Biochemist: A lysine projects from a helix on our target, a ComF family protein from Reichenbachiella, and a nanobody meets it with acidic and aromatic side chains.

The target: MTNYHLINPNPLETALSGYITISRAHAYLKYNKKGTAQKLLHQLKYGGSKKVGLILGKWMARDLKSDLEASQIDYIVPVPLYRTRSRKRGYNQSMEIARGLSETLAIPIASEVIKRIRMYKSQAQKSRLDRLNSDQSEYKVIDKAMIEGKHILLVDDVITTGATIGAVSRELLLVGEVAKLSIACLATGK

The starting nanobody: QVQLQESGGGLVQPGGSLRLSCAASGFAVSSRPMRWYRQAPGEEREFVAFIFPDDGDTNYADSVKGRFTISRDNGKNTLYLQMNSLKPEDTAVYFCVAWSGDGKLSWGQGTQVTVSS

In silico complex, binder last:
Amino acid sequence: MTNYHLINPNPLETALSGYITISRAHAYLKYNKKGTAQKLLHQLKYGGSKKVGLILGKWMARDLKSDLEASQIDYIVPVPLYRTRSRKRGYNQSMEIARGLSETLAIPIASEVIKRIRMYKSQAQKSRLDRLNSDQSEYKVIDKAMIEGKHILLVDDVITTGATIGAVSRELLLVGEVAKLSIACLATGK
Amino acid sequence: QVQLQESGGGLVQPGGSLRLSCAASGFAVSSRPMRWYRQAPGEEREFVAFIFPDDGDTNYADSVKGRFTISRDNGKNTLYLQMNSLKPEDTAVYFCVAWSGDGKLSWGQGTQVTVSS
Repeated sequence: MTNYHLINPNPLETALSGYITISRAHAYLKYNKKGTAQKLLHQLKYGGSKKVGLILGKWMARDLKSDLEASQIDYIVPVPLYRTRSRKRGYNQSMEIARGLSETLAIPIASEVIKRIRMYKSQAQKSRLDRLNSDQSEYKVIDKAMIEGKHILLVDDVITTGATIGAVSRELLLVGEVAKLSIACLATGK
Repeated sequence: QVQLQESGGGLVQPGGSLRLSCAASGFAVSSRPMRWYRQAPGEEREFVAFIFPDDGDTNYADSVKGRFTISRDNGKNTLYLQMNSLKPEDTAVYFCVAWSGDGKLSWGQGTQVTVSS
């Protein structure tokens, strides 16, 4: 477990400041290849357990309860899961984490305010996108009225490169016009 | 169903005290996080105080820290806000709030607090 909620700036905040303007960022676990964090994340992904995401969300919320800015959060927003036409890709792990945070902190979830709208399915499409932009996915605010001027806690399960959290954050800040953005994840590489 | 009923508001002089009550039904006050919010005329709702379930840890907005105390009486299933050293800027409708399931909150109807000479 990290103590990132006690450090300002912490390593996650330092890493993200080159991509986005954020208020606070927290990671519950530090990811490493041999550690407990890898085993827990594997259980979350392949164990099919909503309970693991919910429980870890509740435990992470206890770190956040002492952070003054956490008391000022208006909505928890999970990073959206992409749905394909052929079938659902599974449950949203970020949503389960958000539920644990919401239940513990008494902060509502706004899960229908941003969606993932594009996924390239072929190498030809990927090559063209690589020339224009390294991000193959787009996110779109679909309920600006709910989040405009608000303090949002954006939640993901793992932050590695920061590409996904960066793309979602830019859409929330620029199109959604949120007033403050904080970040929480179960695990980060740094 | 989660239901919340605030009471105890009123008119008070600056420097005075009030205690707000929030009677809860449909859940135990010890089992869920609960909050007080307030809203002055023409303003957005503002966080005031938070009480964490089970261990009872608390957090406060800077504007009320040291003057307000959130607490609960589990036997009466009631949340309280003790407000001391009241100032005119504390004038607002005060709301009791609890988590009500599936990422949503339940709000009481509010109780008016007016601080004026």

Structural biologist: That is target Lys65. Numbering runs sequentially along each chain, and mutations are always the nanobody's. Every structure, and every verdict on binding, is computed rather than measured.

Biochemist: Take threonine in place of Arg35, tyrosine in place of Phe52 and arginine in place of Trp99. Arg35 hydrogen-bonds to the target backbone at Ser71, Leu105 and Ala106, Phe52 lies against target Lys65 and Thr104, and Trp99 meets target Ser102, Glu103 and Ala106. Predicted upgrade or downgrade?

Structural biologist: A large downgrade, with no reliable docking. Threonine may be too short to reach that backbone.

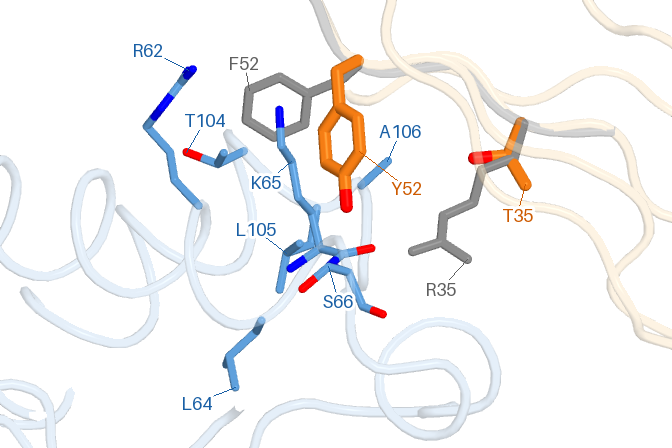
Thr35 and Tyr52 overlaid on the earlier pose near target Lys65 and Leu105, with old side chains gray, new ones orange and target residues blue. In every panel, a dashed line is a polar contact in that particular model; the text counts only contacts that most of the models share.

Biochemist: How does predicted binding shift with proline in place of both Phe52 and Asp57, and glutamate in place of Asp102? Those CDR2 residues contact target Lys65; Asp102 pairs with target Arg99.

Structural biologist: Sharply downward, leaving no credible complex. Prolines could distort CDR2 while removing the lysine's salt bridge to Asp57.

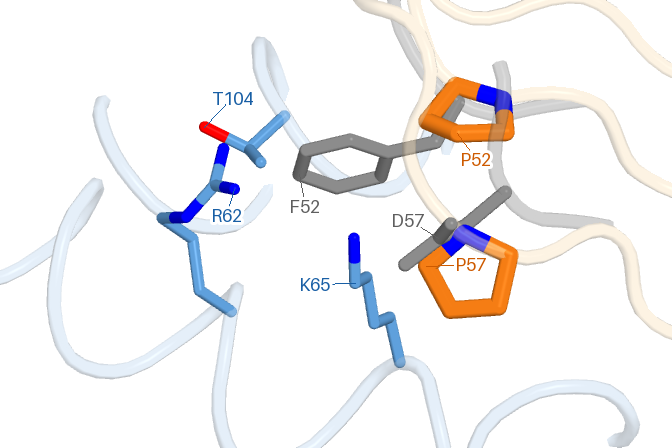
Pro52 and Pro57 overlaid near target Lys65.

Biochemist: Would alanine in place of Pro33 and glutamate in place of Asp55 strengthen the modelled grip? Pro33, in CDR1, touches target Thr104, Leu105 and Ala106; Asp55 pairs with target Lys65.

Structural biologist: Yes, and this variant becomes the current lead. Ala33 keeps target Leu105 and Ala106, Trp99 gains packing against target Ser102, and Glu55 only grazes the lysine. A smaller residue 33 may ease the fit.

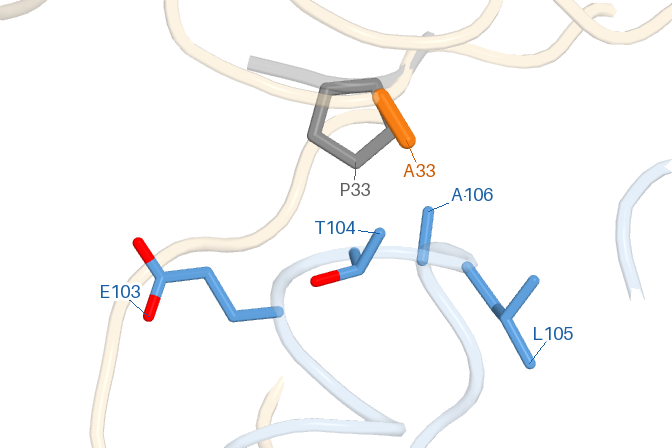
Ala33 beside target Thr104, Leu105 and Ala106.

Biochemist: Should we avoid tyrosine in place of both Phe50 and Phe52, with glutamate in place of Leu105? Phe50 touches target Leu105, Phe52 spans target Ala61, Arg62, Lys65 and Thr104, and the nanobody's Leu105 covers target Ala106 and Pro108.

Structural biologist: Yes, predicted binding plummets and the pose is uncertain. Each mutation adds polarity to a packing contact, which is probably costly.

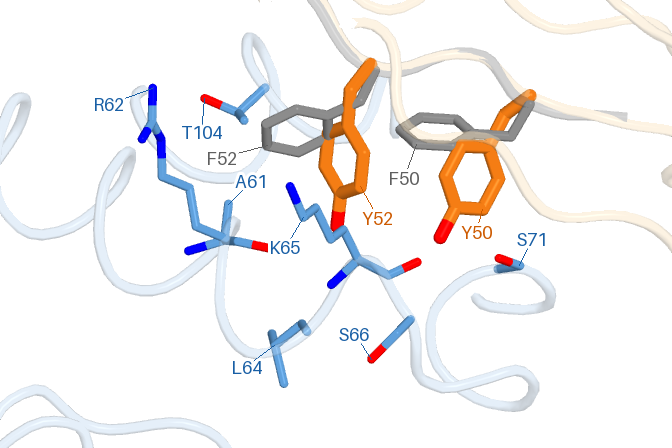
Tyr50 and Tyr52 overlaid near target Arg62 and Lys65.

Biochemist: Consider lysine in place of Arg32, glycine in place of Asp54 and tyrosine in place of Trp99. Arg32 has no stable partner, Asp54 pairs with target Arg62, and Trp99 hydrogen-bonds to target Ser102. Upgrade or downgrade?

Structural biologist: A predicted upgrade, and the current lead. Tyr99 packs against target Ser102 and Glu103, and Phe52 takes over target Leu105 from Ala33. The salt bridge and hydrogen bond vanish, so the contacts don't readily explain the gain.

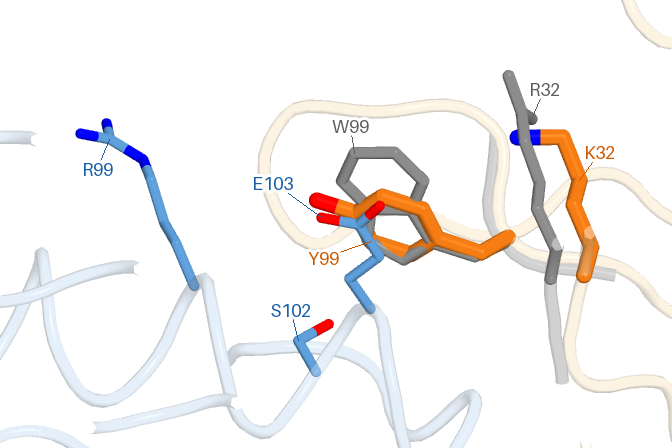
Tyr99 and Lys32 with target Ser102 and Glu103.

Biochemist: Does binding shift with tyrosine in place of Arg35, the backbone's partner, and glycine in place of Asp102, now just brushing target Arg99?

Structural biologist: Far downward in the prediction, without a dependable pose. A rigid ring probably can't reproduce arginine's hydrogen bonds.

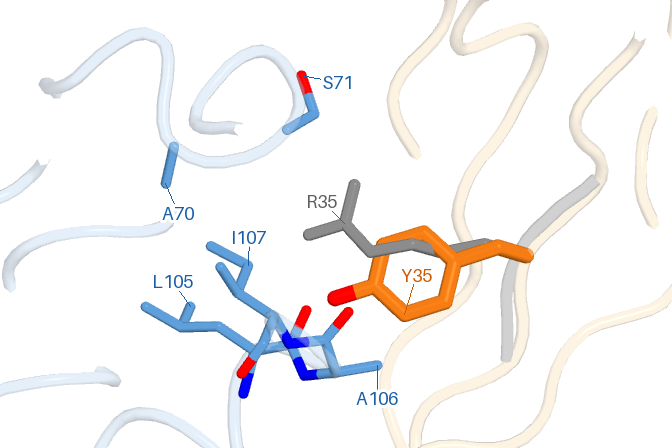
Tyr35 overlaid near target Ser71, Leu105 and Ala106.

Biochemist: Would valine in place of Phe50, phenylalanine in place of Tyr99 and alanine in place of Gly103 tighten the grip? They respectively touch target Leu105, Ser102 with Glu103, and the Ile109 backbone.

Structural biologist: No, it is predicted to weaken greatly, with no convincing placement. Valine may leave a gap, or alanine may disturb CDR3's backbone hydrogen bond.

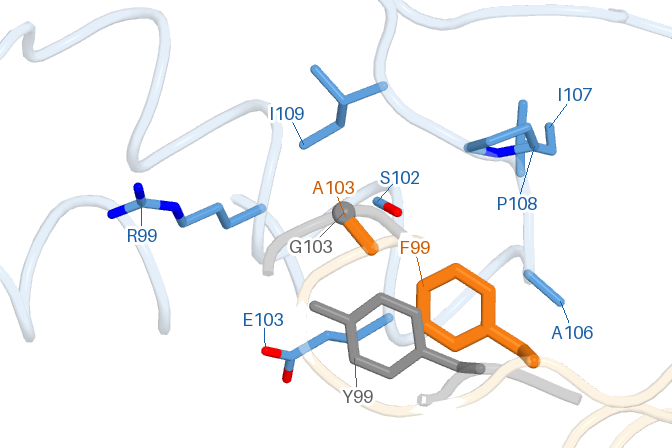
Phe99 and Ala103 near target Ser102 and Ile109.

Biochemist: Should we avoid glycine in place of Ala33, glutamate in place of Asp102 and arginine in place of Lys104? Ala33 touches target Ala106; the others contact little or nothing.

Structural biologist: No, predicted binding rises, making this the current lead. Gly33 hydrogen-bonds backbone to backbone with target Glu103 and Thr104. Lys32 gains a salt bridge to that glutamate, and Pro53 meets that threonine. Glu102 and Arg104 lack steady partners, so glycine plausibly helps by letting CDR1 approach, though it isn't tested alone.

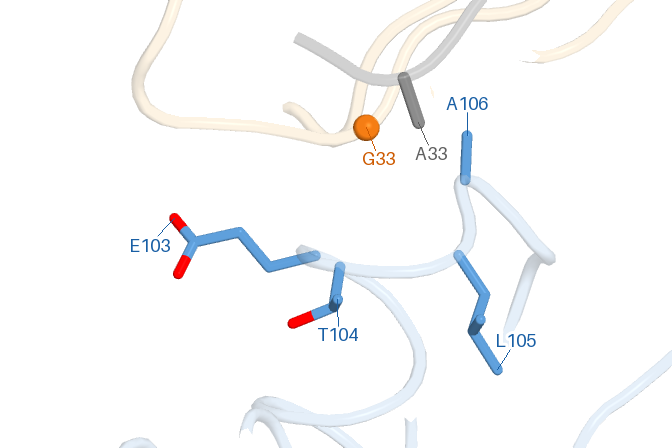
Gly33 beside target Glu103 and Thr104.

Biochemist: What about arginine in place of Ser31, valine in place of Tyr99 and proline in place of Leu105? Ser31 is free; the CDR3 pair covers target Ser102, Glu103, Ala106 and Pro108. Upgrade or downgrade?

Structural biologist: A steep predicted downgrade, with docking unresolved. CDR3 may lose both packing surface and shape.

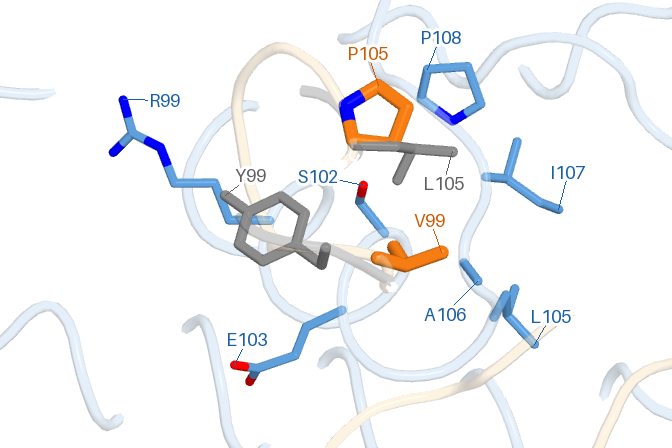
Val99 and Pro105 overlaid near target Glu103 and Pro108.

Biochemist: How does binding shift with tryptophan in place of Arg35, lysine in place of Phe50 and tyrosine in place of Leu105? Together the originals hold target Leu105, Ala106 and Pro108.

Structural biologist: Strongly downward, by prediction, and no pose is trustworthy. Bulkier rings and a charge probably fit this nonpolar patch poorly.

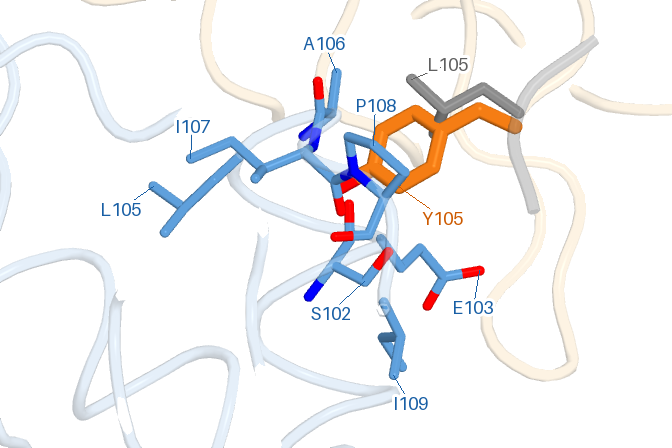
Tyr105 overlaid near target Ala106 and Pro108.

Biochemist: Would arginine in place of Lys32 and valine in place of Phe52 strengthen the grip? Lys32 pairs with target Glu103; Phe52 touches target Lys65, Thr104 and Leu105.

Structural biologist: No, predicted binding stays about level, so the current lead stands. Arginine preserves the salt bridge. Valine keeps only target Lys65, which Phe50 now also touches, perhaps compensating.

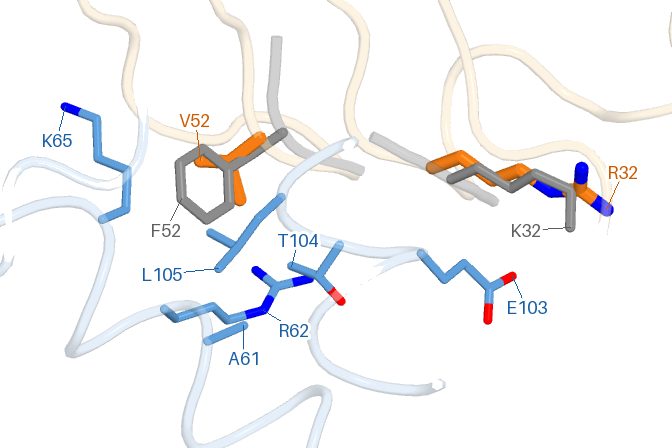
Val52 and Arg32 with target Lys65 and Glu103.

Biochemist: Should we avoid arginine in place of Lys32, aspartate in place of Gly33 and glutamine in place of Asp57? The originals engage target Glu103, Thr104 and Lys65.

Structural biologist: Yes, modelled binding collapses, along with confidence in the pose. Arg32 was tolerated before, so I suspect aspartate crowding target Glu103, or glutamine losing the salt bridge to target Lys65.

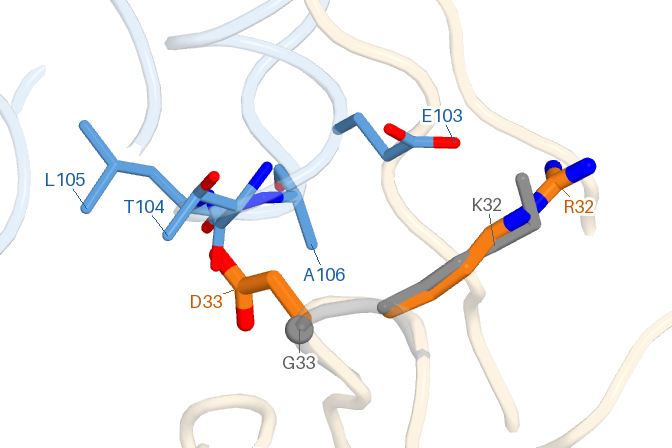
Asp33 and Arg32 overlaid near target Glu103 and Thr104.

Biochemist: Is tyrosine in place of Ser31, with lysine in place of Met34, an upgrade or a downgrade? Ser31 has no regular partner, and Met34 skims target Ala106.

Structural biologist: A major predicted downgrade, without a settled complex. Contacts explain little, but residue 34 usually faces a nanobody's core, where charge could destabilize CDR1.

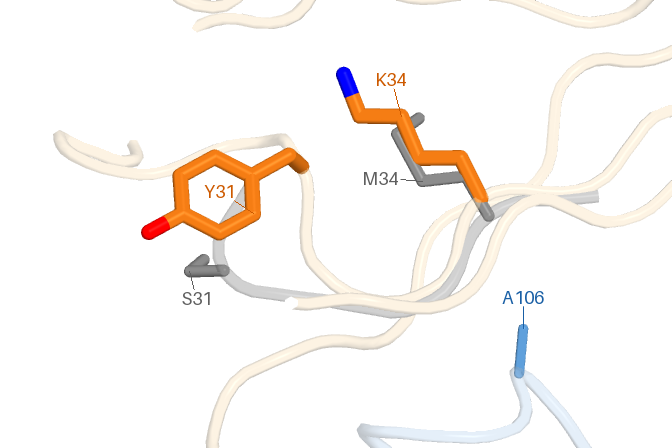
Lys34 and Tyr31 overlaid near target Ala106.

Biochemist: Does binding shift with glutamine in place of Arg35, lysine in place of Asp57 and phenylalanine in place of Tyr99? These contact the target's Leu105 and Ala106 backbone, Lys65, and Ser102 with Glu103.

Structural biologist: The prediction falls heavily, with no assured pose. Glutamine has less reach than arginine, and Lys57 could repel target Lys65.

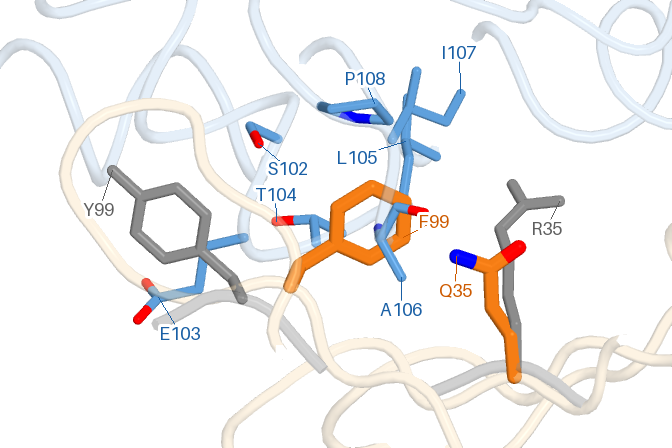
Phe99 and Gln35 overlaid near target Glu103 and Ala106.

Biochemist: Would tyrosine in place of the unengaged Ser31 and leucine in place of Pro53, which touches target Thr104, strengthen the grip?

Structural biologist: No, it is predicted to weaken. Tyr31 finds no partner, Leu53 keeps target Thr104, and Phe52 trades target Leu105 for Arg62, perhaps because proline shaped CDR2. The pose survives with Tyr31, which points to Lys34 in the earlier pairing.

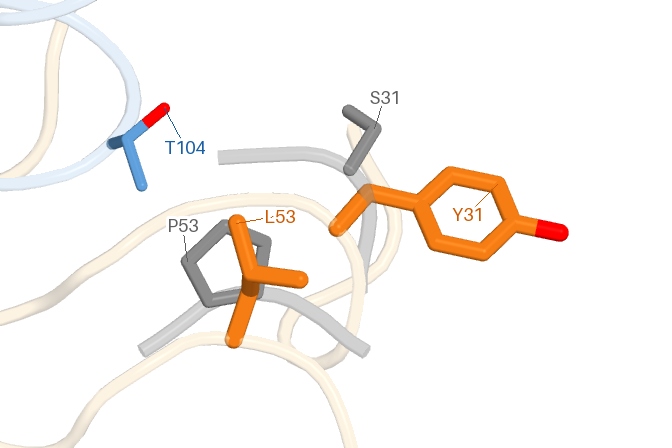
Leu53 and Tyr31 with target Thr104.

Biochemist: Should we avoid tryptophan in place of Gly33, leucine in place of Arg35 and phenylalanine in place of Leu105? They line the target from Glu103 to Pro108.

Structural biologist: Yes, predicted binding drops drastically, with no believable docking. Tryptophan probably blocks the close approach, and leucine's side chain cannot hydrogen-bond.

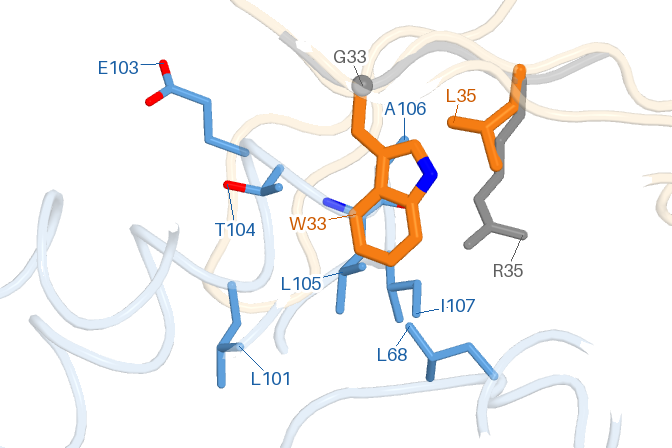
Trp33 and Leu35 overlaid near target Thr104 and Ala106.

Biochemist: Which design is best overall?

Structural biologist: The one carrying Lys32, Gly33, Gly54, Glu55, Tyr99, Glu102 and Arg104. It has a confidently modelled interface and is predicted to bind far better than the start.

Its sequence: QVQLQESGGGLVQPGGSLRLSCAASGFAVSSKGMRWYRQAPGEEREFVAFIFPGEGDTNYADSVKGRFTISRDNGKNTLYLQMNSLKPEDTAVYFCVAYSGEGRLSWGQGTQVTVSS

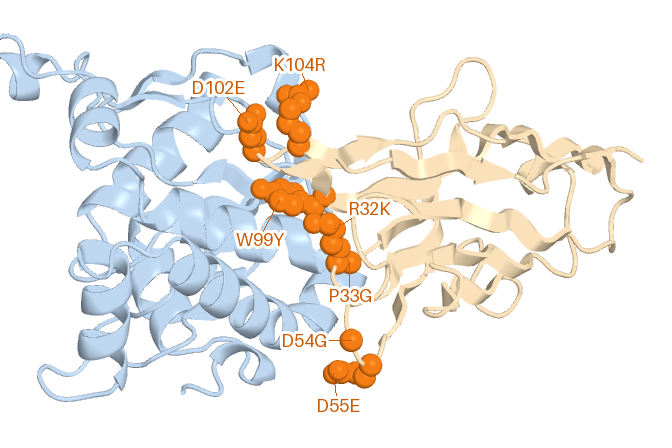
The final complex, target pale blue and nanobody pale orange, with mutated side chains as orange spheres.

Biochemist: So what does this target want?

Structural biologist: The predictions favor close backbone contact around the end of the helix at target Glu103 to Ala106, through Gly33 and the long hydrogen-bond donor Arg35, with Gly103 meeting target Ile109. They favor a positive residue 32 for target Glu103, Asp57 for target Lys65 and framework Glu44 for target Lys150. Packing comes from the nanobody's Phe50, Pro53, Leu105, an aromatic Tyr99 and a nonpolar residue 52.

They disfavor bulk or charge at 33, lysine at 34, replacing Arg35 or Asp57, and polar groups at the nonpolar contacts. Since mutations always come in groups, each individual preference remains an inference.